Side-chain replacements in a nanobody modelled against a DUF1871 domain-containing protein

The target is a DUF1871 domain-containing protein from Gemmatimonadaceae.

Target sequence: MSDVKREEAELKIGAVLLAEWDPLDVRTQPDHANEYLPYAHEIYGLLIRGGSDVQVGRLLHQIEREQMHHPEADSRDLSAVLRTLRALEKTI

Starting nanobody, numbered sequentially along the chain: QVQLQESGGGLVQPGGSLRLSCSASGSTGRILSMGWYRQALGKQRELVANIYSFGFIIYIDSVKGRFTISRDNAKNMVYLQMNSLKPEDTAVYFCNAQQINRGPPRSIKNYWGQGTQVTVSS

Predicted starting complex, target first:
């Protein structure tokens, strides 16, 4: 049953990543609800281990650079998504 | 299966207001979010606003400050108050619900209403 709660938390994290992180710029398109779920697992793990906003931000920038090869990796403003992920973590 | 029904569209002058309503029926457990998308003639359907079960609300930039999404959980209703309407807001507006699909693997499944026309014209 912990797997059920973890997976639901990861779906919520995926939704926040789509809404406020969205380095691929797909949040306005209807069929991308699951776009960032592959990354939500790692974000969840860091949050439940007490990872700081700096650590979570570094992980997000690392994904942009290494997985997505984003041309502005490390320079995108993550303050909104970090604030929302922290707020969500308090309910997980 | 979730069924969605929109209402409240119509013709309005620039600067006017409309309130859209959407009712959800059927198997409405595990809804992660409800929201509104719109599709203007010749364009793809785009997000307008979403409200999540955990309290999070998003709007696209072009409607921030003018549109307000709200939800009545007891009635399974979601509303979009649209103020200061512009001709660029003309579109068919679709209610959307995102439901957690429990099948392995868990995922998010979208459900759509049939749409309601909003026309902003002088």
């Amino acid at each position: 049953m912990s797997d059920v709660k973890r997976e639901e938390a990861e779906l919520k994290i995926g939704a926040v990543l789509l809404a406020e992180w969205d380095p691929l710029d797909v949040r306005t398109q209807p069929d991308h609800a699951n776009e960032y779920l592959p990354y939500a697992h790692e974000i969840y793990g860091l949050l439940i281990r007490g990872g700081s906003d700096v650590q979570v931000g570094r992980l997000l920038h690392q994904i942009e650079r290494e997985q997505m090869h984003h041309p502005e990796a490390d320079s995108r403003d993550l303050s909104a998504v970090l604030r929302t992920l922290r707020a969500l973590e308090k309910t997980i | 299966q979730v069924q969605l029904q929109e209402s409240g569209g119509g013709l309005v002058q620039p600067g006017g207001s409309l309130r859209l309503s959407c009712s959800a029926s059927g198997s409405t457990g595990r809804i992660l979010s409800m929201g509104w998308y719109r599709q203007a003639l010749g364009k793809q359907r785009e997000l307008v606003a979403n409200i999540y079960s955990f309290g999070f609300i998003i709007y696209i930039d072009s409607v921030k400050g003018r549109f307000t999404i709200s939800r009545d959980n007891a009635k399974n209703m979601v509303y979009l108050q649209m103020n200061s309407l512009k001709p660029e807001d003309t579109a068919v507006y679709f209610c959307n619900a995102q439901q957690i699909n429990r099948g392995p693997p868990r995922s998010i499944k979208n459900y759509w209403g049939q749409g309601t026309q909003v026309t902003v014209s002088s």

None of these binders has been made or assayed, and all structures and binding effects are computed predictions.

1. With S53D in place, the binder is predicted to outperform the starting design. In CDR2, S53 has no lasting contact with the target, and D53 lies near the target's similarly charged E8, which does not explain a gain. The benefit may be indirect: binder R30 now forms a salt bridge with E8 in place of R102, and binder L32 and F56 meet target L11 and A15, respectively. F56 leaves target E20, and N110 loses its hydrogen bond to the backbone of target P30. S53D is carried forward.

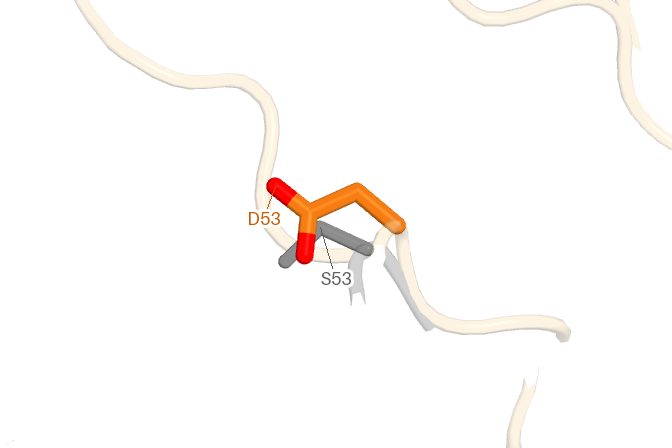
S53D is shown with the old binder laid onto the new pose, the old side chain in gray and the new in orange; target residues, blue in the close-ups, are too distant to appear here. Each close-up shows one of several predicted models, with close polar atoms joined by dashes; a bond that most other predictions lack is treated as absent in the text.

2. Our model suggests that Y52I+F54D+R106N leaves recognition of the target about the same as in the best design so far. The binder adopts a different pose. In CDR2, Y52 rests on target A15, whereas I52 lies against K12. F54 gives up nonpolar contact with target L11 and K12, but D54 pairs with the charge of K12, which may compensate. In CDR3, position 106 stays peripheral. The mutant is not retained.

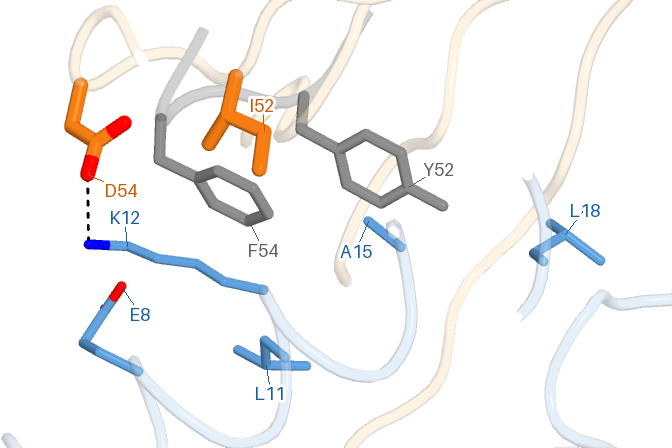
F54D and Y52I are shown with target E8, L11, K12, A15 and L18.

3. As a result of R30H+L32R+F54I, predicted affinity decreases sharply, and the binder cannot be placed reliably. In the best design so far, CDR1 residues R30 and L32 engage target E8 and L11, respectively, while F54 covers L11 and K12. Histidine is shorter than arginine and mostly neutral, and R32 puts a charge where leucine met leucine. Either could contribute, as could the lost ring at 54.

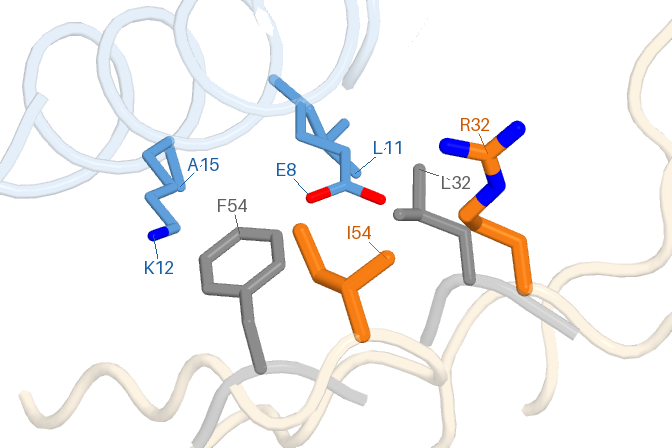
F54I and L32R are shown with target E8, L11, K12 and A15.

4. The L32V+F54S+I100K mutant, built from the best design so far, is predicted to be much the weaker binder. No dependable pose emerges. All three original side chains, including I100 in CDR3, touch target L11. Making one smaller, one polar and one charged plausibly strips this leucine of its nonpolar cover, although no single replacement can be blamed.

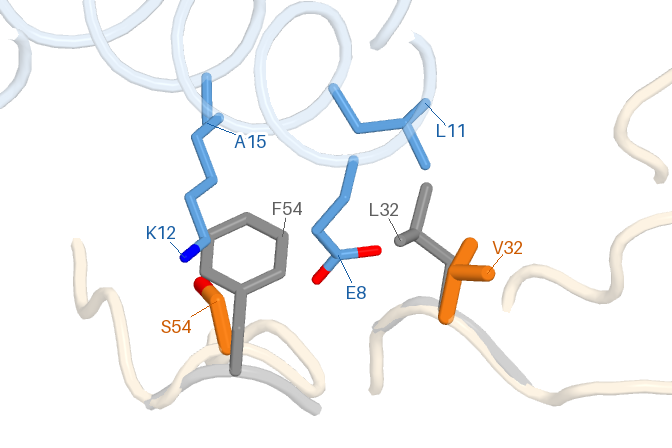
F54S and L32V are shown with target E8, L11, K12 and A15, the mutant laid onto the earlier pose.

5. With L32I+R102W+I108Y in place, the binder is predicted to underperform the best design so far by a wide margin. I32 keeps the contact with target L11. In CDR3, W102 lies against target E7 and L11 but cannot form the salt bridge that R102 makes with E7, while Y108 extends from target N34 to L37. The added aromatic surface may be a poor exchange for the charge pair.

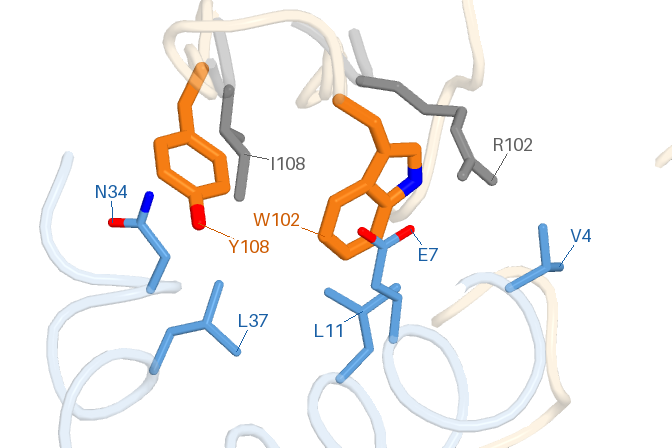
I108Y and R102W are shown with target V4, E7, L11, N34 and L37.

6. Our model suggests that I100L has little effect on recognition of the target. Binder I100 sits against target L11, whereas L100 only grazes it. The two side chains share their size and nonpolar character, and the looser fit appears to be tolerated. The best design so far keeps I100.

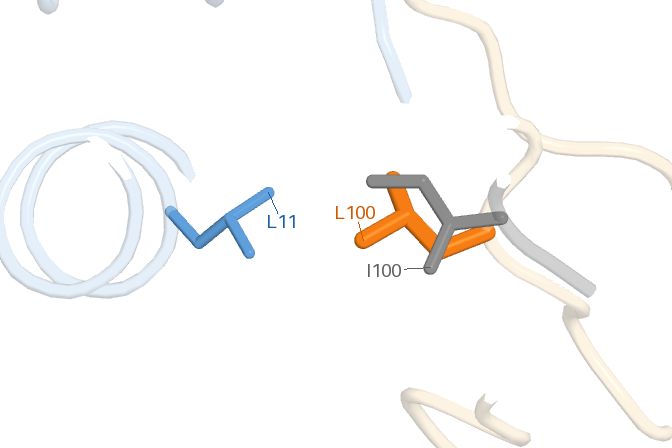
I100L is shown with target L11.

7. As a result of Y52S, predicted affinity falls steeply. Binder Y52 lies on A15 in a target helix, and with serine there the complex has no trustworthy arrangement. Since isoleucine is tolerated in mutant 2, albeit with other replacements and in another pose, the need may be for nonpolar bulk more than for tyrosine itself.

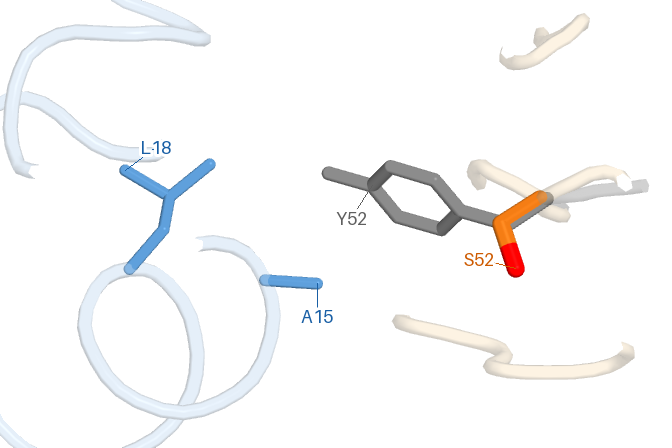
Y52S is shown with target A15 and L18, the mutant laid onto the earlier pose.

8. The L32Y+I100E+I108Q mutant derives from the best design so far and is expected to bind far more weakly. L32 and I100 both contact target L11, but Y32 merely brushes N34, and the charged E100 scarcely reaches L11. Q108 hydrogen-bonds to target N34, and binder R102 gains a salt bridge with E8. These polar gains apparently do not offset the weaker nonpolar contact around L11.

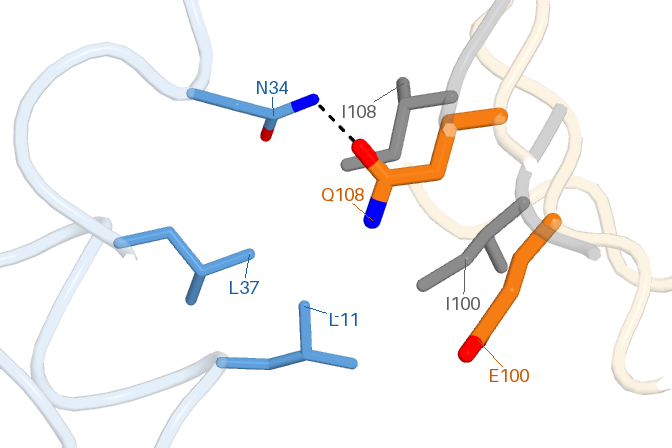
I108Q and I100E are shown with target L11, N34 and L37.

9. With Y52S+I100T+R102K in place, the binder is predicted to fall far short of the best design so far. S52 loses the contact with target A15, and K102, although still positive, fails to keep the salt bridge with E7. T100 stays on target L11, and in the displaced pose binder I108 gains contact with A33 and a backbone hydrogen bond to N34. Y52S is very damaging alone, so the other replacements cannot be judged.

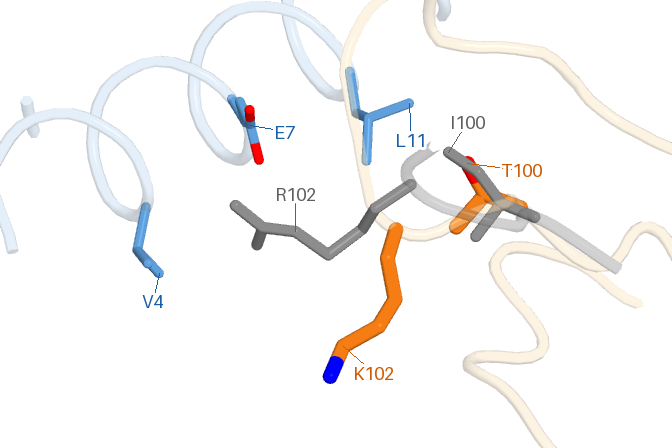
I100T and R102K are shown with target V4, E7 and L11.

10. Our model suggests that I58V enhances recognition of the target. Both side chains at this CDR2 position touch target A19, but the binder settles differently with the smaller valine. Binder F54 reaches target L88 and F56 regains E20, while L32 leaves L11, F56 leaves A15, and R30 approaches the positive K12. Removing one methylene may let CDR2 seat better on the helices, though the contact changes are mixed. I58V is carried forward.

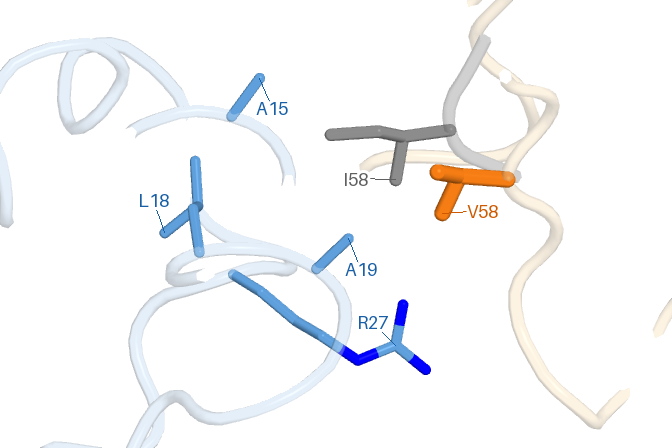
I58V is shown with target A15, L18, A19 and R27.

11. As a result of L32Q+F56M+R106N, predicted affinity increases. L32 has become marginal, whereas Q32 hydrogen-bonds to the backbone of target L11. F56 spans target V16, A19, E20 and T84, and the flexible M56 covers A15, V16 and A19. N106 stays on target L11 and replaces a salt bridge to E7 with a hydrogen bond. Binder F54 trades L88 for A15 and V16, V58 leaves A19, R102 pairs with E8, and R30 moves away from K12. Closer nonpolar contact and less repulsion may both help. All three replacements are kept, with their separate effects unresolved.

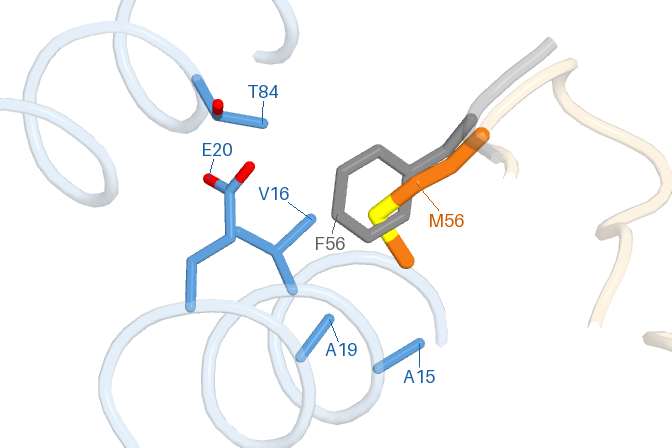
F56M is shown with target A15, V16, A19, E20 and T84.

12. The R30P+Q98M+I108S mutant, made from the best design so far, is predicted to be a much weaker binder. Proline removes the salt bridge from R30 to target E8. In CDR3, M98 sits more firmly on target A33 than Q98 does, but S108 loses the A33 contact of I108 and its backbone hydrogen bond to N34. The links from binder R102 to E8 and N106 to E7 also disappear, so the acidic patch seems to lose much of its support.

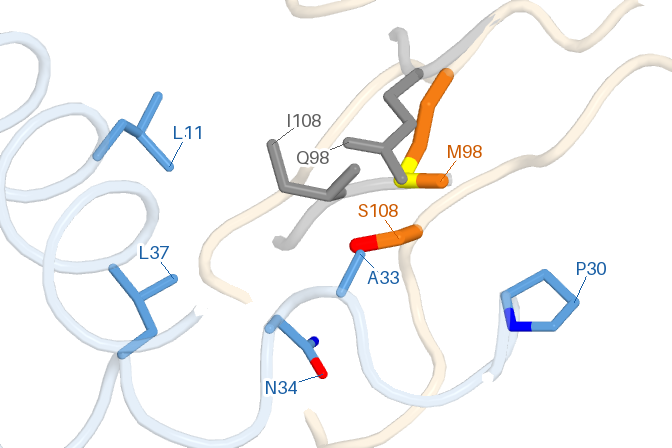
I108S and Q98M are shown with target L11, P30, A33, N34 and L37.

13. With Q32V+Q98L in place, the binder is predicted to outperform the best design so far. V32 exchanges the hydrogen bond to the target L11 backbone for contact with K12. Q98 only skims target A33, whereas L98 lies on A15 and L18, nonpolar partners that should suit leucine. The binder repositions, bringing Y52 onto target V16. In the framework, Y37 moves from target P30 to R27, and R45 meets T28 as L47 loses its contact and backbone hydrogen bond there. Both replacements are carried forward, and neither can be credited alone.

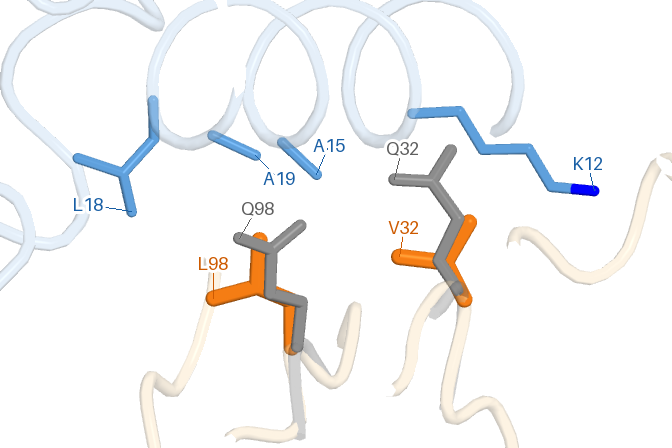
Q32V and Q98L are shown with target K12, A15, L18 and A19, the old binder laid onto the new pose.

14. Our model suggests that Y52E+D53H greatly hinders recognition of the target, leaving the binding mode undefined. In the best design so far, Y52 touches target V16, E20 and T84 and hydrogen-bonds to E20, while D53 now forms a salt bridge with K12. Glutamate at 52 would remove the ring and bring a negative charge toward E20, and histidine at 53 cannot replace the acidic partner of K12.

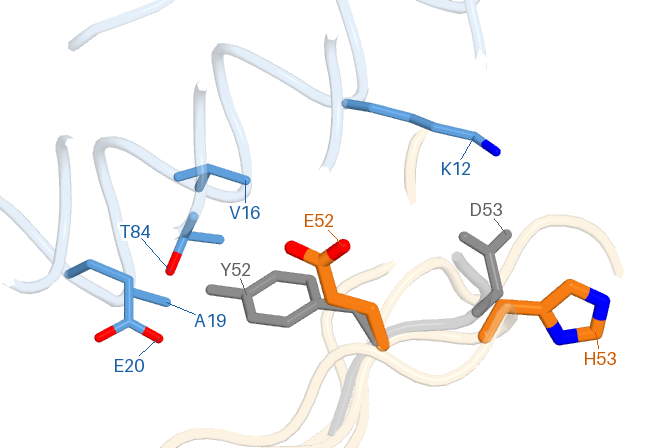
Y52E and D53H are shown with target K12, V16, A19, E20 and T84, the mutant laid onto the earlier pose.

15. After N101A+S107R+N110R, predicted affinity roughly holds. CDR3 positions 101 and 107 remain at the margin of the interface. N110 touches target L18 and hydrogen-bonds to the R27 backbone, whereas R110 bonds to the backbones of V26, R27 and Q29. Binder R45 and N106 also gain hydrogen bonds, but R102 loses its salt bridge with target E7, I108 leaves A33, and W112 leaves T28. Gains and losses appear to cancel, and the mutant is not retained.

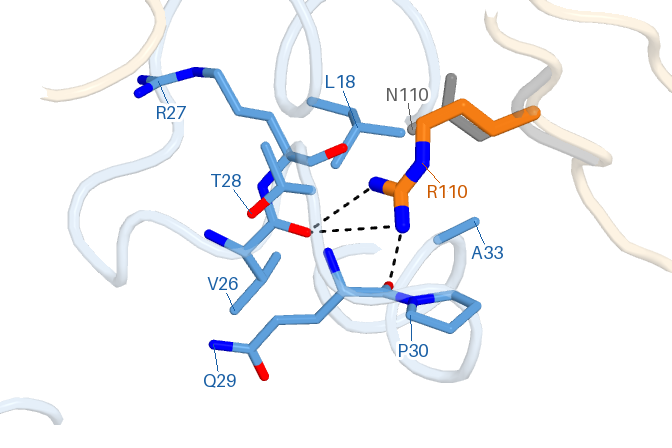
N110R is shown with target L18, V26, R27, T28, Q29, P30 and A33.

16. The D53E+V58A+I100W mutant is built from the best design so far, and its modelled binding is far weaker. E53 keeps the negative charge but not the salt bridge with target K12, and A58 has little of the contact that V58 makes with E20. The bulky W100 meets target E8 and L11 instead of L11 and K12. Binder F54 gains K12 but loses A87, M56 loses R83, and D61 nears the target's acidic D77. Together, the size changes probably disturb the fit of CDR2.

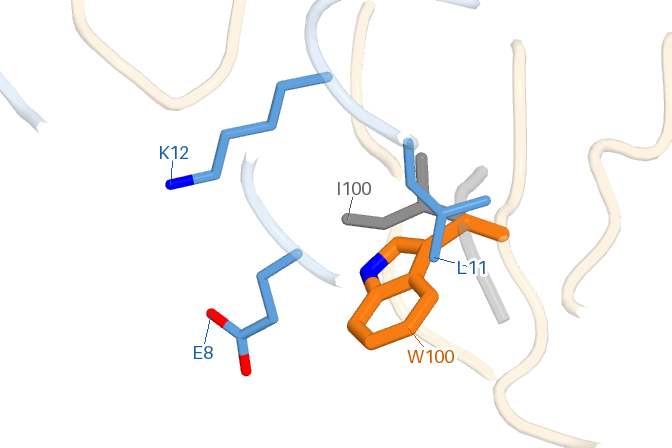
I100W is shown with target E8, L11 and K12.

17. With F54Y in place, the binder is predicted to roughly match the best design so far. F54 contacts target V16, T84, A87, L88 and T91. Y54 keeps the last three and hydrogen-bonds to the T84 backbone, but no longer rests on V16. The hydroxyl seems to be accommodated without net benefit, and F54 is kept.

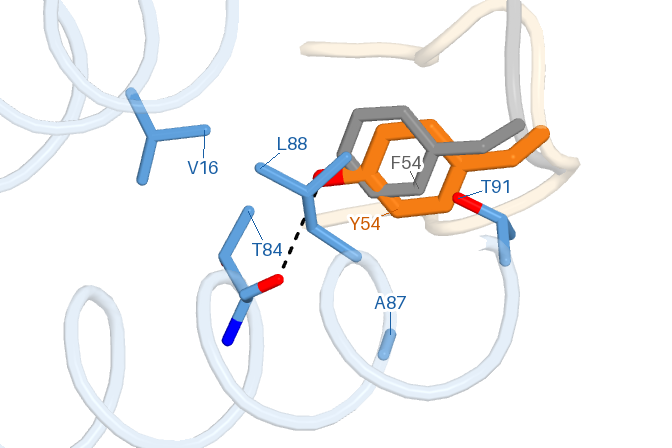
F54Y is shown with target V16, T84, A87, L88 and T91.

The best design overall is mutant 13, which differs from the start by L32V+S53D+F56M+I58V+Q98L+R106N. It is predicted to bind far better than the starting nanobody, and its interface is modelled with confidence.

Final sequence: QVQLQESGGGLVQPGGSLRLSCSASGSTGRIVSMGWYRQALGKQRELVANIYDFGMIVYIDSVKGRFTISRDNAKNMVYLQMNSLKPEDTAVYFCNALQINRGPPNSIKNYWGQGTQVTVSS

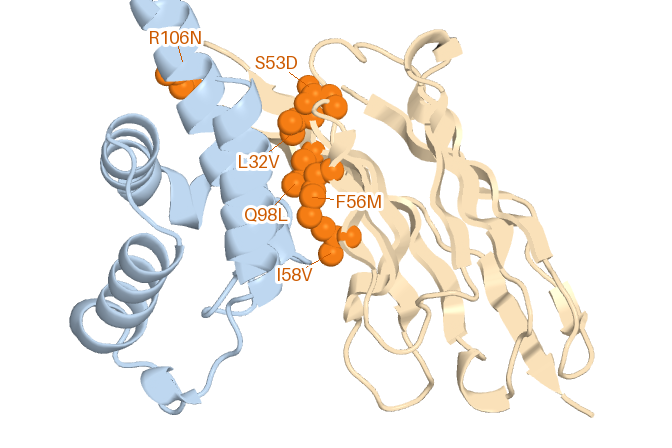
The final complex is shown with the target in pale blue, the binder in pale orange and the side chains that differ from the start as orange spheres.

The predictions favor nonpolar cover across the target's helices. Binder Y52 lies over V16 and E20, and F54 and M56 meet the helix carrying T84 and A87. Position 52 appears to need bulk, 54 accepts either phenylalanine or tyrosine, and 58 prefers valine to isoleucine. Medium aliphatic side chains suit the neighboring surface: V32 on target K12, L98 on A15 and L18, I100 on L11, and I108 on G14, A15, A33 and L37.

The favored design also pairs binder R30 with target E8, R102 with E7, and D53 with K12. Binder Y37, R45, N110 and W112 hold the target loop at R27 and T28, where extra hydrogen bonds bring no clear predicted gain.

The clearest replacement to avoid is serine at 52. With less certainty, because they occur only in combinations, the predictions also disfavor charged residues at 100, large aromatics at 100 or 108, and replacements that break the three salt bridges.